Interviewer: The target is a DUF3240 domain-containing protein. The site is a mostly helical surface with a few loop residues, and the binder is a nanobody.

The target sequence is: MSYLVEILLPVTANMVSQVLDTICYDLTEQFGGVTIHEKAPAEGFWKDGRKVEHDHIFLVEVMTDEINRSWWAQYRERLALMLSQEEIVVRAIPFERL

The starting nanobody is: EVQLVESGGGLVQPGGSLTLSCAASGFSVSTADLAWYRQAPGKKRELVAGIFGDGILYYADSVKGRFTISRDNAKNSVYLQMNSLRAEDTAVYYCAATQEVTDPSVKPRAYWGQGTLVTVSS

Predicted starting complex, target first:
Amino acid sequence: MSYLVEILLPVTANMVSQVLDTICYDLTEQFGGVTIHEKAPAEGFWKDGRKVEHDHIFLVEVMTDEINRSWWAQYRERLALMLSQEEIVVRAIPFERL
Amino acid sequence: EVQLVESGGGLVQPGGSLTLSCAASGFSVSTADLAWYRQAPGKKRELVAGIFGDGILYYADSVKGRFTISRDNAKNSVYLQMNSLRAEDTAVYYCAATQEVTDPSVKPRAYWGQGTLVTVSS
């Protein structure tokens, strides 16, 4: 049984590259790799024609054969600190590797 | 027992400088994730500066070039040097840390100081 672990990151534009660099480093060291999906910002969200800075959403994914719950609990605390959030959503989705 | 105690806040004129200190006890700052946050009245708490992982530095864009985070392992303390202060920097500043727990029955958590008020006003 393999798992796709997903982290939803509601990051601002002024934090994006530093946060993503740290996450890439952490997850590559732990799992050998990471995939980051940038969700396109909704360019028309500006109230007065300006872009909404809070439209950047990143879906971060790793694949793993085991879920280390202790490690993920610790990692969620680092993410919460980096992102100024009390909770970070992390979910694991079972899948079959073909 | 983990404790974080901030000091160094106060009233300062625009363009001035302050150094905030955070004395840690109950864990080592050398291996912890460390951060300074601030919260202005009516605003959400925001990350100002941090030291994460293997010493990776983070600064919010609004403070880059003006603020410097550092740690002193011998004093088990973390600092925030604030230069070229502006009225917008007025806030309560908080020291925060996470550390890895070795007991699997203990939940990991963030620890927070009491906060120190910085007021930038002429």

How should we read the comparisons?

Designer: All structures and binding effects here are predicted by computation, not measured in a laboratory. Each variant is compared with the baseline, the best design so far. Residues are numbered sequentially along each chain, not by an antibody scheme.

Interviewer: The first round is T98V, in the nanobody's CDR3 loop. The threonine rests against the target's E77 and L81. How does valine fare?

Designer: It ranks better and becomes the baseline. Valine keeps both contacts, and the binder's Y37 gains a hydrogen bond to target S84. Replacing a hydroxyl with a methyl probably suits the neighboring leucine while preserving the side chain's shape.

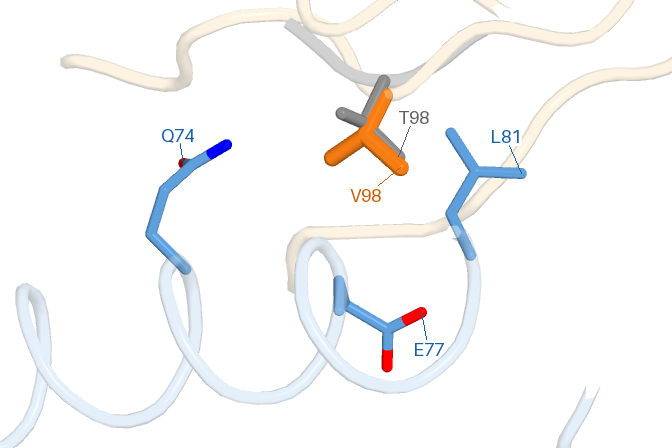
T98V beside target Q74, E77 and L81, with the old side chain gray, the new one orange and target residues blue. Each close-up shows one of several predicted models, with close polar atoms joined by dashes; the description keeps to bonds found in a majority of the models.

Interviewer: What about A110L, also in CDR3? The alanine only grazes target E77.

Designer: That is expected to hurt, so alanine stays. Leucine reaches the target's A80 and L81, a reasonable hydrophobic match, so the contacts don't explain the result.

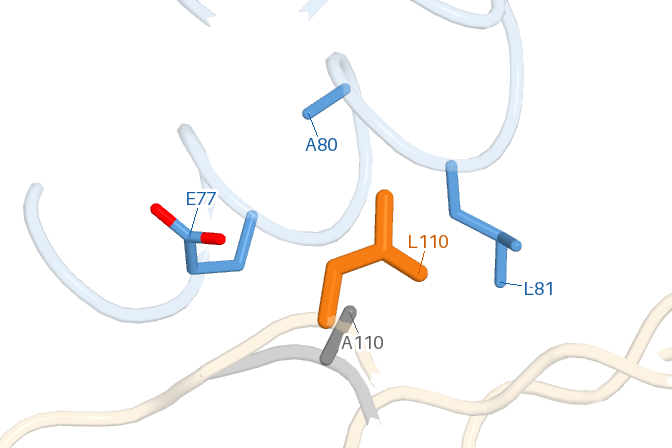
A110L with target E77, A80 and L81.

Interviewer: In CDR2 we have F52K+G53S. F52 lies against target L81 and M82, while G53 hardly meets target R78.

Designer: The pair ranks far worse, and the nanobody can no longer be placed on the target with confidence. Putting a charge where an aromatic ring covers hydrophobic residues is a plausible cause, but losing glycine's backbone freedom could also matter.

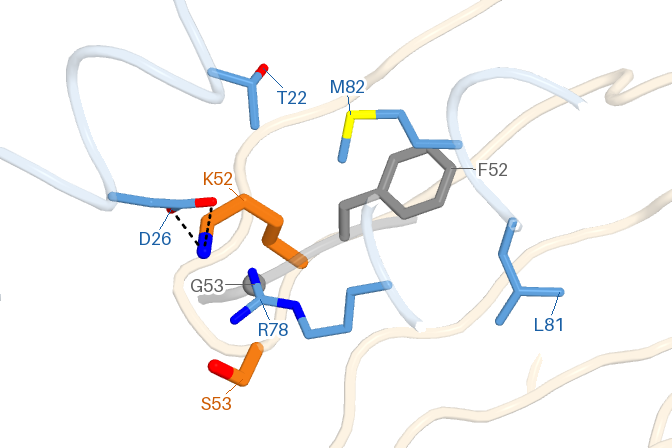
F52K+G53S with target R78, L81 and M82 among the surrounding residues.

Interviewer: And V101A? This CDR3 valine hydrogen-bonds to target Q74 through its backbone.

Designer: It is computed to be unfavorable. Alanine makes the same bond, so the cost seems to lie elsewhere, perhaps in how well such a small side chain supports the loop.

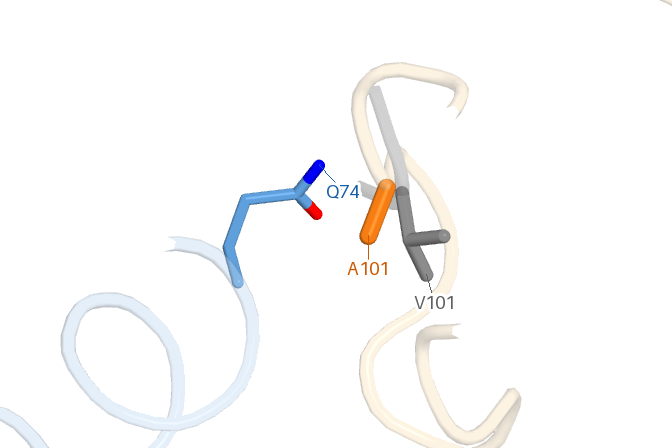
V101A next to target Q74.

Interviewer: Take Y59M+V98S. The backbone of Y59, in CDR2, hydrogen-bonds to target Q18, and V98 touches target E77 and L81.

Designer: Together they are expected to hurt greatly, and no reliable complex emerges. Serine puts a hydroxyl back where valine outranks threonine, which makes it a suspect, but its effect can't be separated from the loss of the tyrosine.

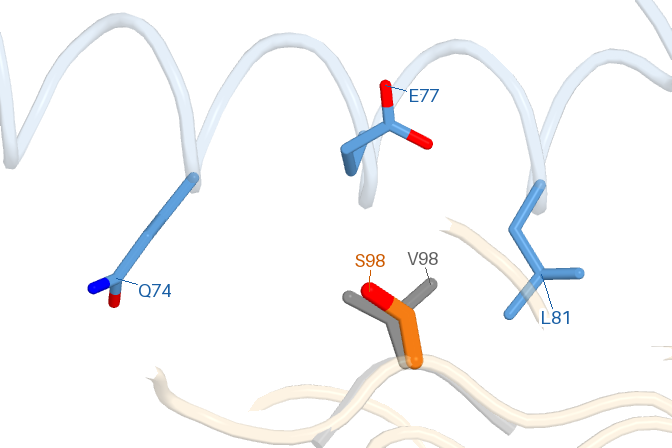
V98S with target Q74, E77 and L81.

Interviewer: How about Y58I in CDR2? In the baseline, the tyrosine sits against the target's V16, Q18 and V19.

Designer: This change is computed to be favorable and is carried forward. Isoleucine contacts target M15, Q18, V19 and M82, and the binder's L47 also picks up M15. A compact, branched hydrophobic side chain may fit between the methionines more easily than a ring.

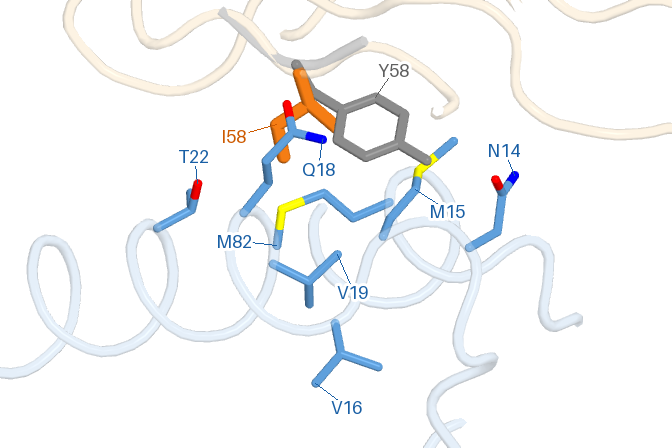
Y58I amid target residues including M15, V16, Q18, V19 and M82.

Interviewer: Next is D54P+Q99P. D54 in CDR2 hydrogen-bonds to target Y25, and the backbone of Q99 in CDR3 bonds to target Q74.

Designer: The pair is expected to help, and both prolines join the baseline. P54 leans on Y25, and P99 keeps the bond to Q74. Elsewhere, binder Y37 gains a hydrogen bond to the backbone of target S84, while binder F52 and D61 reach target R78 and N14, respectively. The prolines may steady their loops, though neither can take the credit alone.

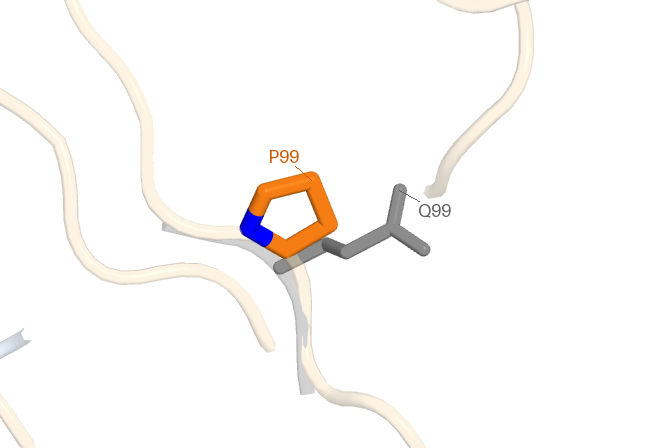
Q99P, with no target residue near enough to be drawn.

Interviewer: Then P54E replaces the proline that leans on target Y25.

Designer: It ranks about the same, so the baseline keeps proline. Glutamate finds no consistent partner on the target, which suggests that neither proline nor its contact with Y25 is essential here.

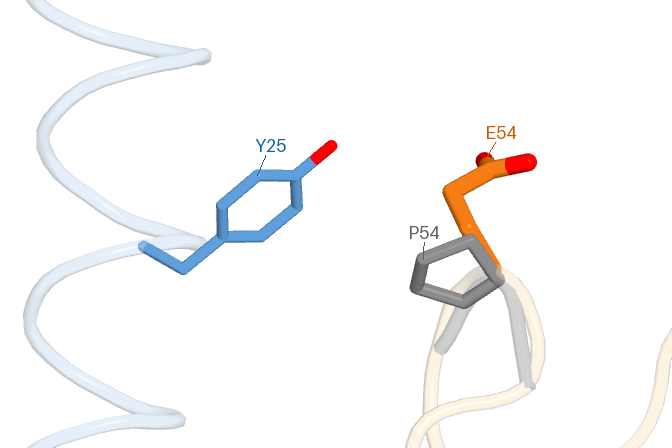
P54E near target Y25.

Interviewer: What happens with P108Q? This CDR3 proline nestles against target A73 and Q74.

Designer: The variant ranks worse. Glutamine touches the same pair, but binder V101 loses its backbone bond to Q74, and contact with target M15 passes from binder L47 to I58. Proline's ring may be holding CDR3 in a useful shape.

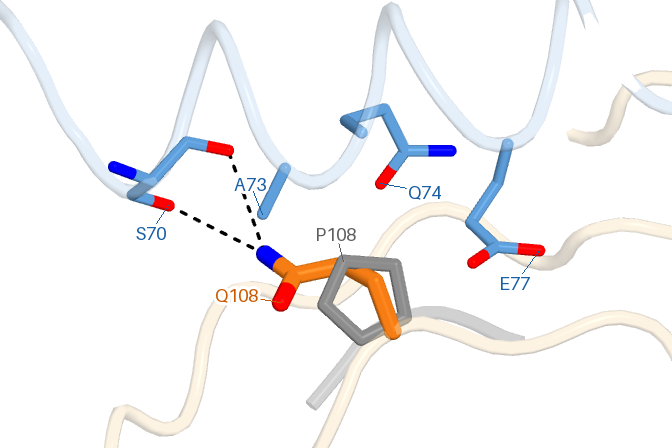
P108Q with target S70, A73, Q74 and E77.

Interviewer: And P108H+A110D? That replaces the same proline on target A73 and Q74, plus the alanine that skims target E77.

Designer: The combination is computed to be unfavorable. Histidine keeps the proline's contacts and adds hydrogen bonds to target S70 and Q74. However, aspartate brings a negative charge close to E77, and binder W112 loses target L81. Charge repulsion and a looser loop could each contribute.

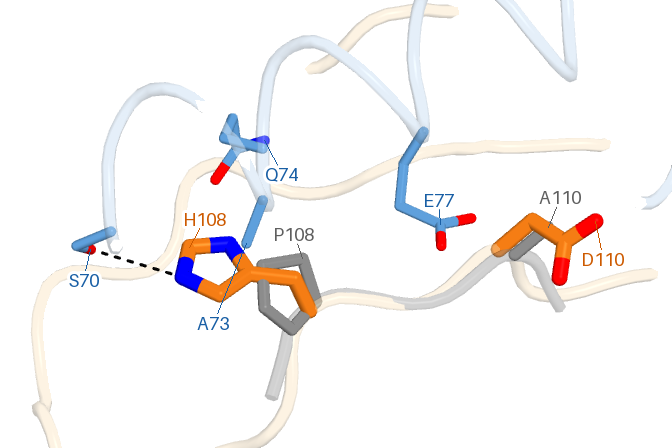
P108H+A110D beside target S70, A73, Q74 and E77.

Interviewer: Consider V98R+P99Q. The valine meets target E77 and L81, and the proline's backbone bonds to target Q74.

Designer: These are expected to hurt. Arginine touches target E77 and R78 but leaves L81, and glutamine scarcely reaches Q74. Binder F52 also loses target R78, and binder I56 loses target T22. Trading a hydrophobic contact for a positive charge beside R78 looks costly, although removing the proline may share the blame.

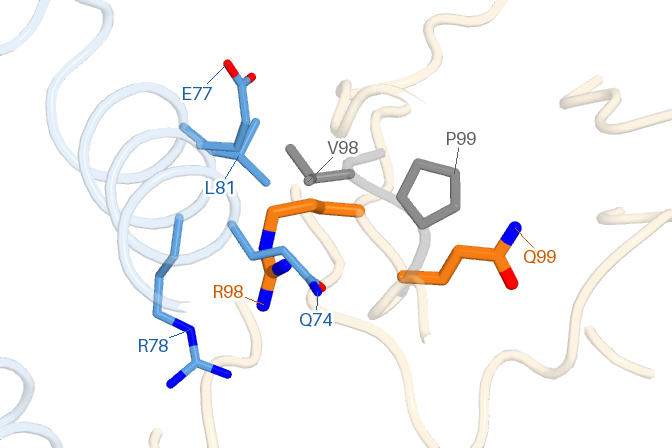
V98R+P99Q with target Q74, E77, R78 and L81.

Interviewer: What does A110I do, at the alanine just brushing target E77?

Designer: It is computed to be roughly neutral, and alanine stays. Isoleucine reaches target A80 and L81, and binder P108 gains E77, but binder W112 loses L81. Those shifts may cancel. As with leucine, reaching more of the target from here brings no predicted advantage.

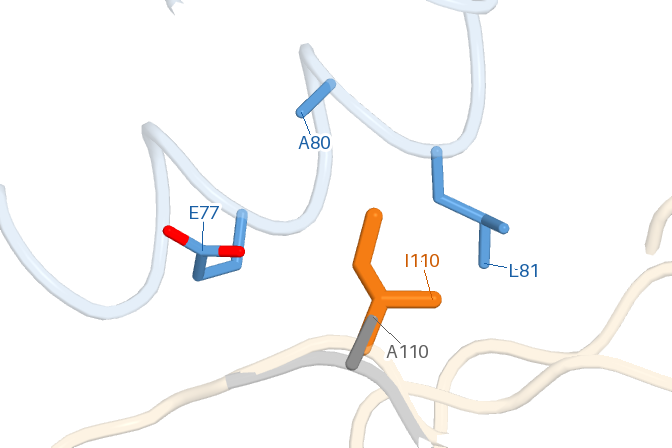
A110I with target E77, A80 and L81.

Interviewer: Now D33Y+I58E. D33, in CDR1, forms a salt bridge with target R78, and I58 rests on target Q18 and M82.

Designer: That is computed to be strongly unfavorable, with no dependable arrangement of the two proteins. It removes a charge pair and puts an acid at a position facing methionine. Either could be responsible.

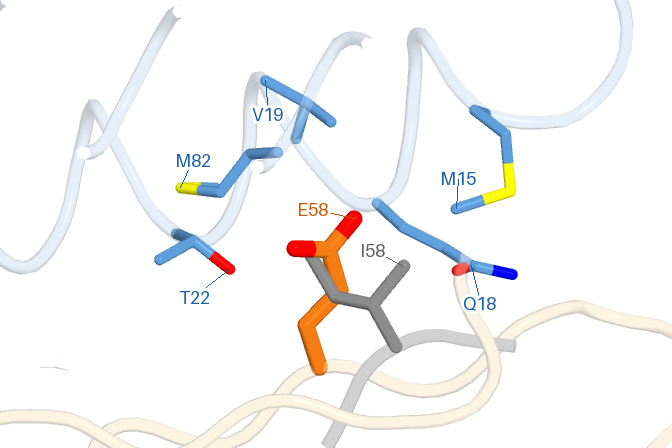
I58E with target M15, Q18, V19, T22 and M82.

Interviewer: How does A96R+P99G compare? A96, at the base of CDR3, has only a glancing contact with target L81, and P99 has its backbone bond to target Q74.

Designer: It ranks far worse, and how it would sit on the target is uncertain. Arginine may be too bulky for the alanine's space, and glycine may loosen the loop, but this round can't distinguish the two.

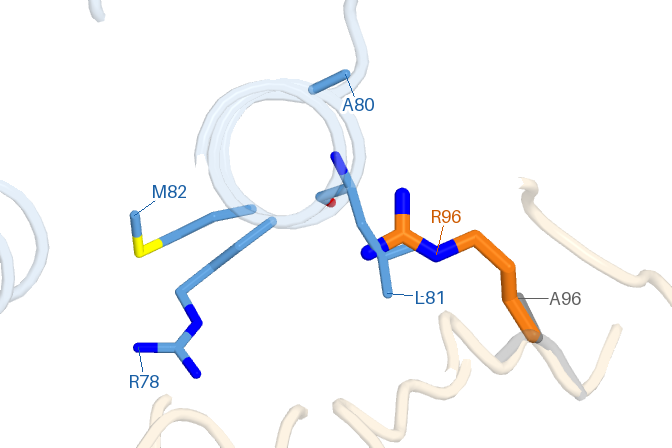
A96R, with the variant overlaid on the baseline's position, near target R78, A80, L81 and M82.

Interviewer: What about R109G in CDR3? The arginine makes only marginal contact with target E77.

Designer: It is expected to hurt a great deal. Glycine's contact with E77 is just as faint, but the neighboring binder P108 comes away from target A73 and Q74. The likely lesson is that a residue can shape a binding loop while hardly touching the target itself.

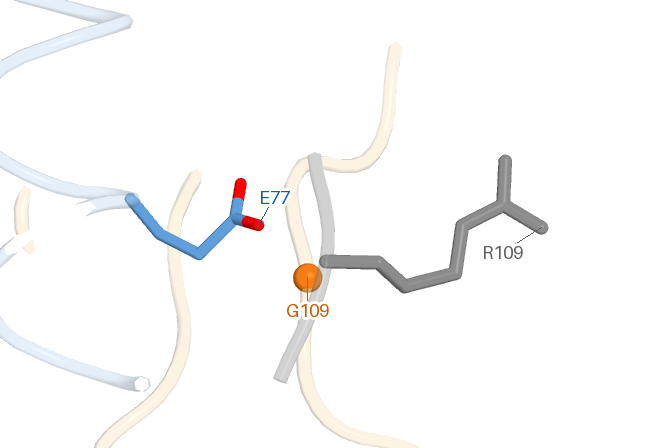
R109G near target E77.

Interviewer: P108K puts lysine in place of the proline on target A73 and Q74. How does that rank?

Designer: It ranks worse. Lysine retains both contacts and also touches and hydrogen-bonds to target S70, while binder F52 loses target R78. Alongside the glutamine result, this suggests that proline's constraint is worth more than an added polar contact.

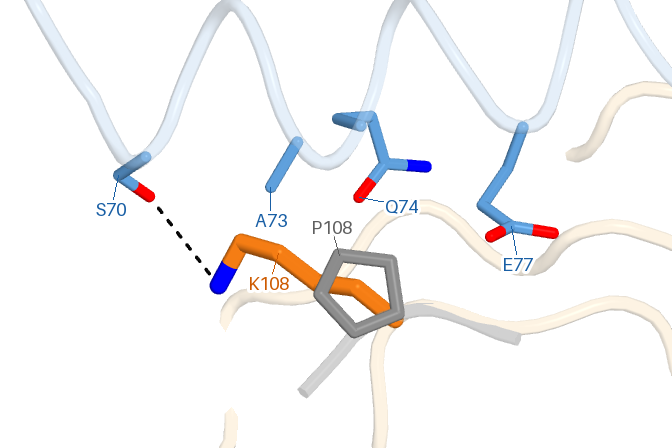
P108K with target S70, A73, Q74 and E77.

Interviewer: And V101E, at the valine whose backbone bonds to target Q74?

Designer: Little difference is expected, so valine remains. The backbone bond persists, though binder F52 loses target R78. Since glutamate is tolerated and alanine ranks worse, size may matter more here than hydrophobicity.

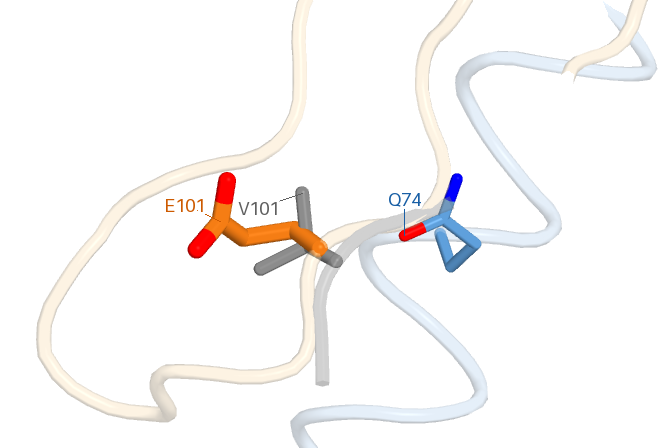
V101E next to target Q74.

Interviewer: What of D33T? The aspartate lies against target R78 and forms a salt bridge with it.

Designer: It ranks about level with the baseline, which keeps aspartate. Threonine hydrogen-bonds to R78 and touches both it and target M82. Binder F52 gains target T22 and Y75 and a backbone bond to R78 but leaves target L81, while binder P54 and I56 lose target Y25. The new contacts seem to offset the losses, including the salt bridge.

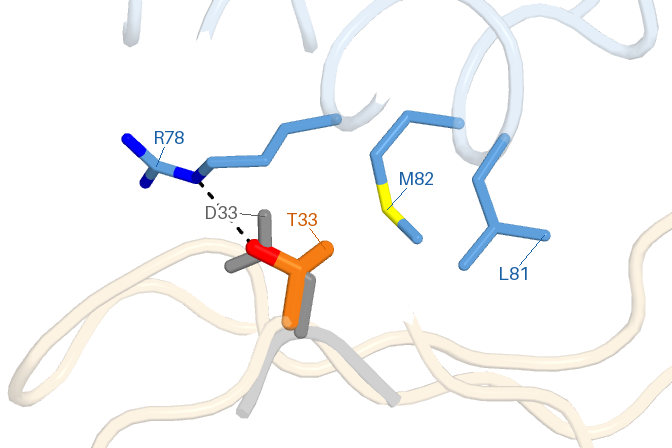
D33T with target R78, L81 and M82.

Interviewer: Which design comes out best overall?

Designer: The one carrying D54P+Y58I+T98V+Q99P. It ranks far better than the start, and its interface is predicted with confidence.

Its sequence is: EVQLVESGGGLVQPGGSLTLSCAASGFSVSTADLAWYRQAPGKKRELVAGIFGPGILIYADSVKGRFTISRDNAKNSVYLQMNSLRAEDTAVYYCAAVPEVTDPSVKPRAYWGQGTLVTVSS

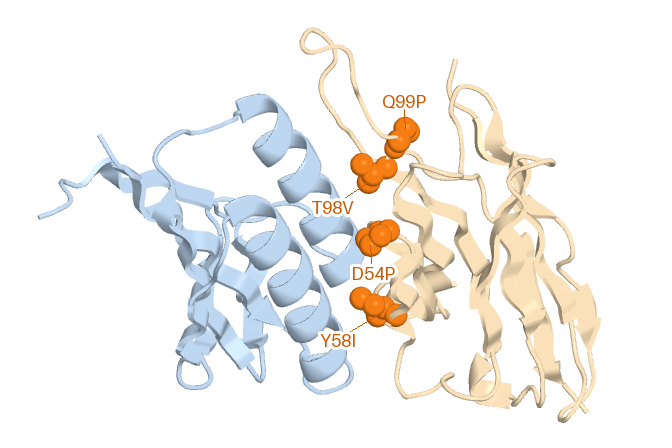
The whole final complex, with the target pale blue, the binder pale orange and side chains that differ from the start as orange spheres.

Interviewer: So what does this target want from a binder?

Designer: The predictions favor hydrophobic cover over the target's L81, M82 and M15, supplied by the binder's A35, Y37, L47, F52, I58, V98 and W112. Compact, branched, nonpolar side chains are preferred at 58 and 98. Around that patch, binder Y37 hydrogen-bonds to target S84, and the backbone of binder Y59 bonds to target Q18, as those of binder P99 and V101 do to target Q74. Target R78 accepts either aspartate or threonine at binder position 33.

On the binder, they also favor preserving what appears to shape CDR3: proline at 108, arginine over glycine at 109, and valine or glutamate over alanine at 101. Position 54 takes proline or glutamate, and alanine is enough at 110. They lean against charged side chains facing the hydrophobic patch, and against like charges beside target E77 or R78, though those cautions rest on paired changes.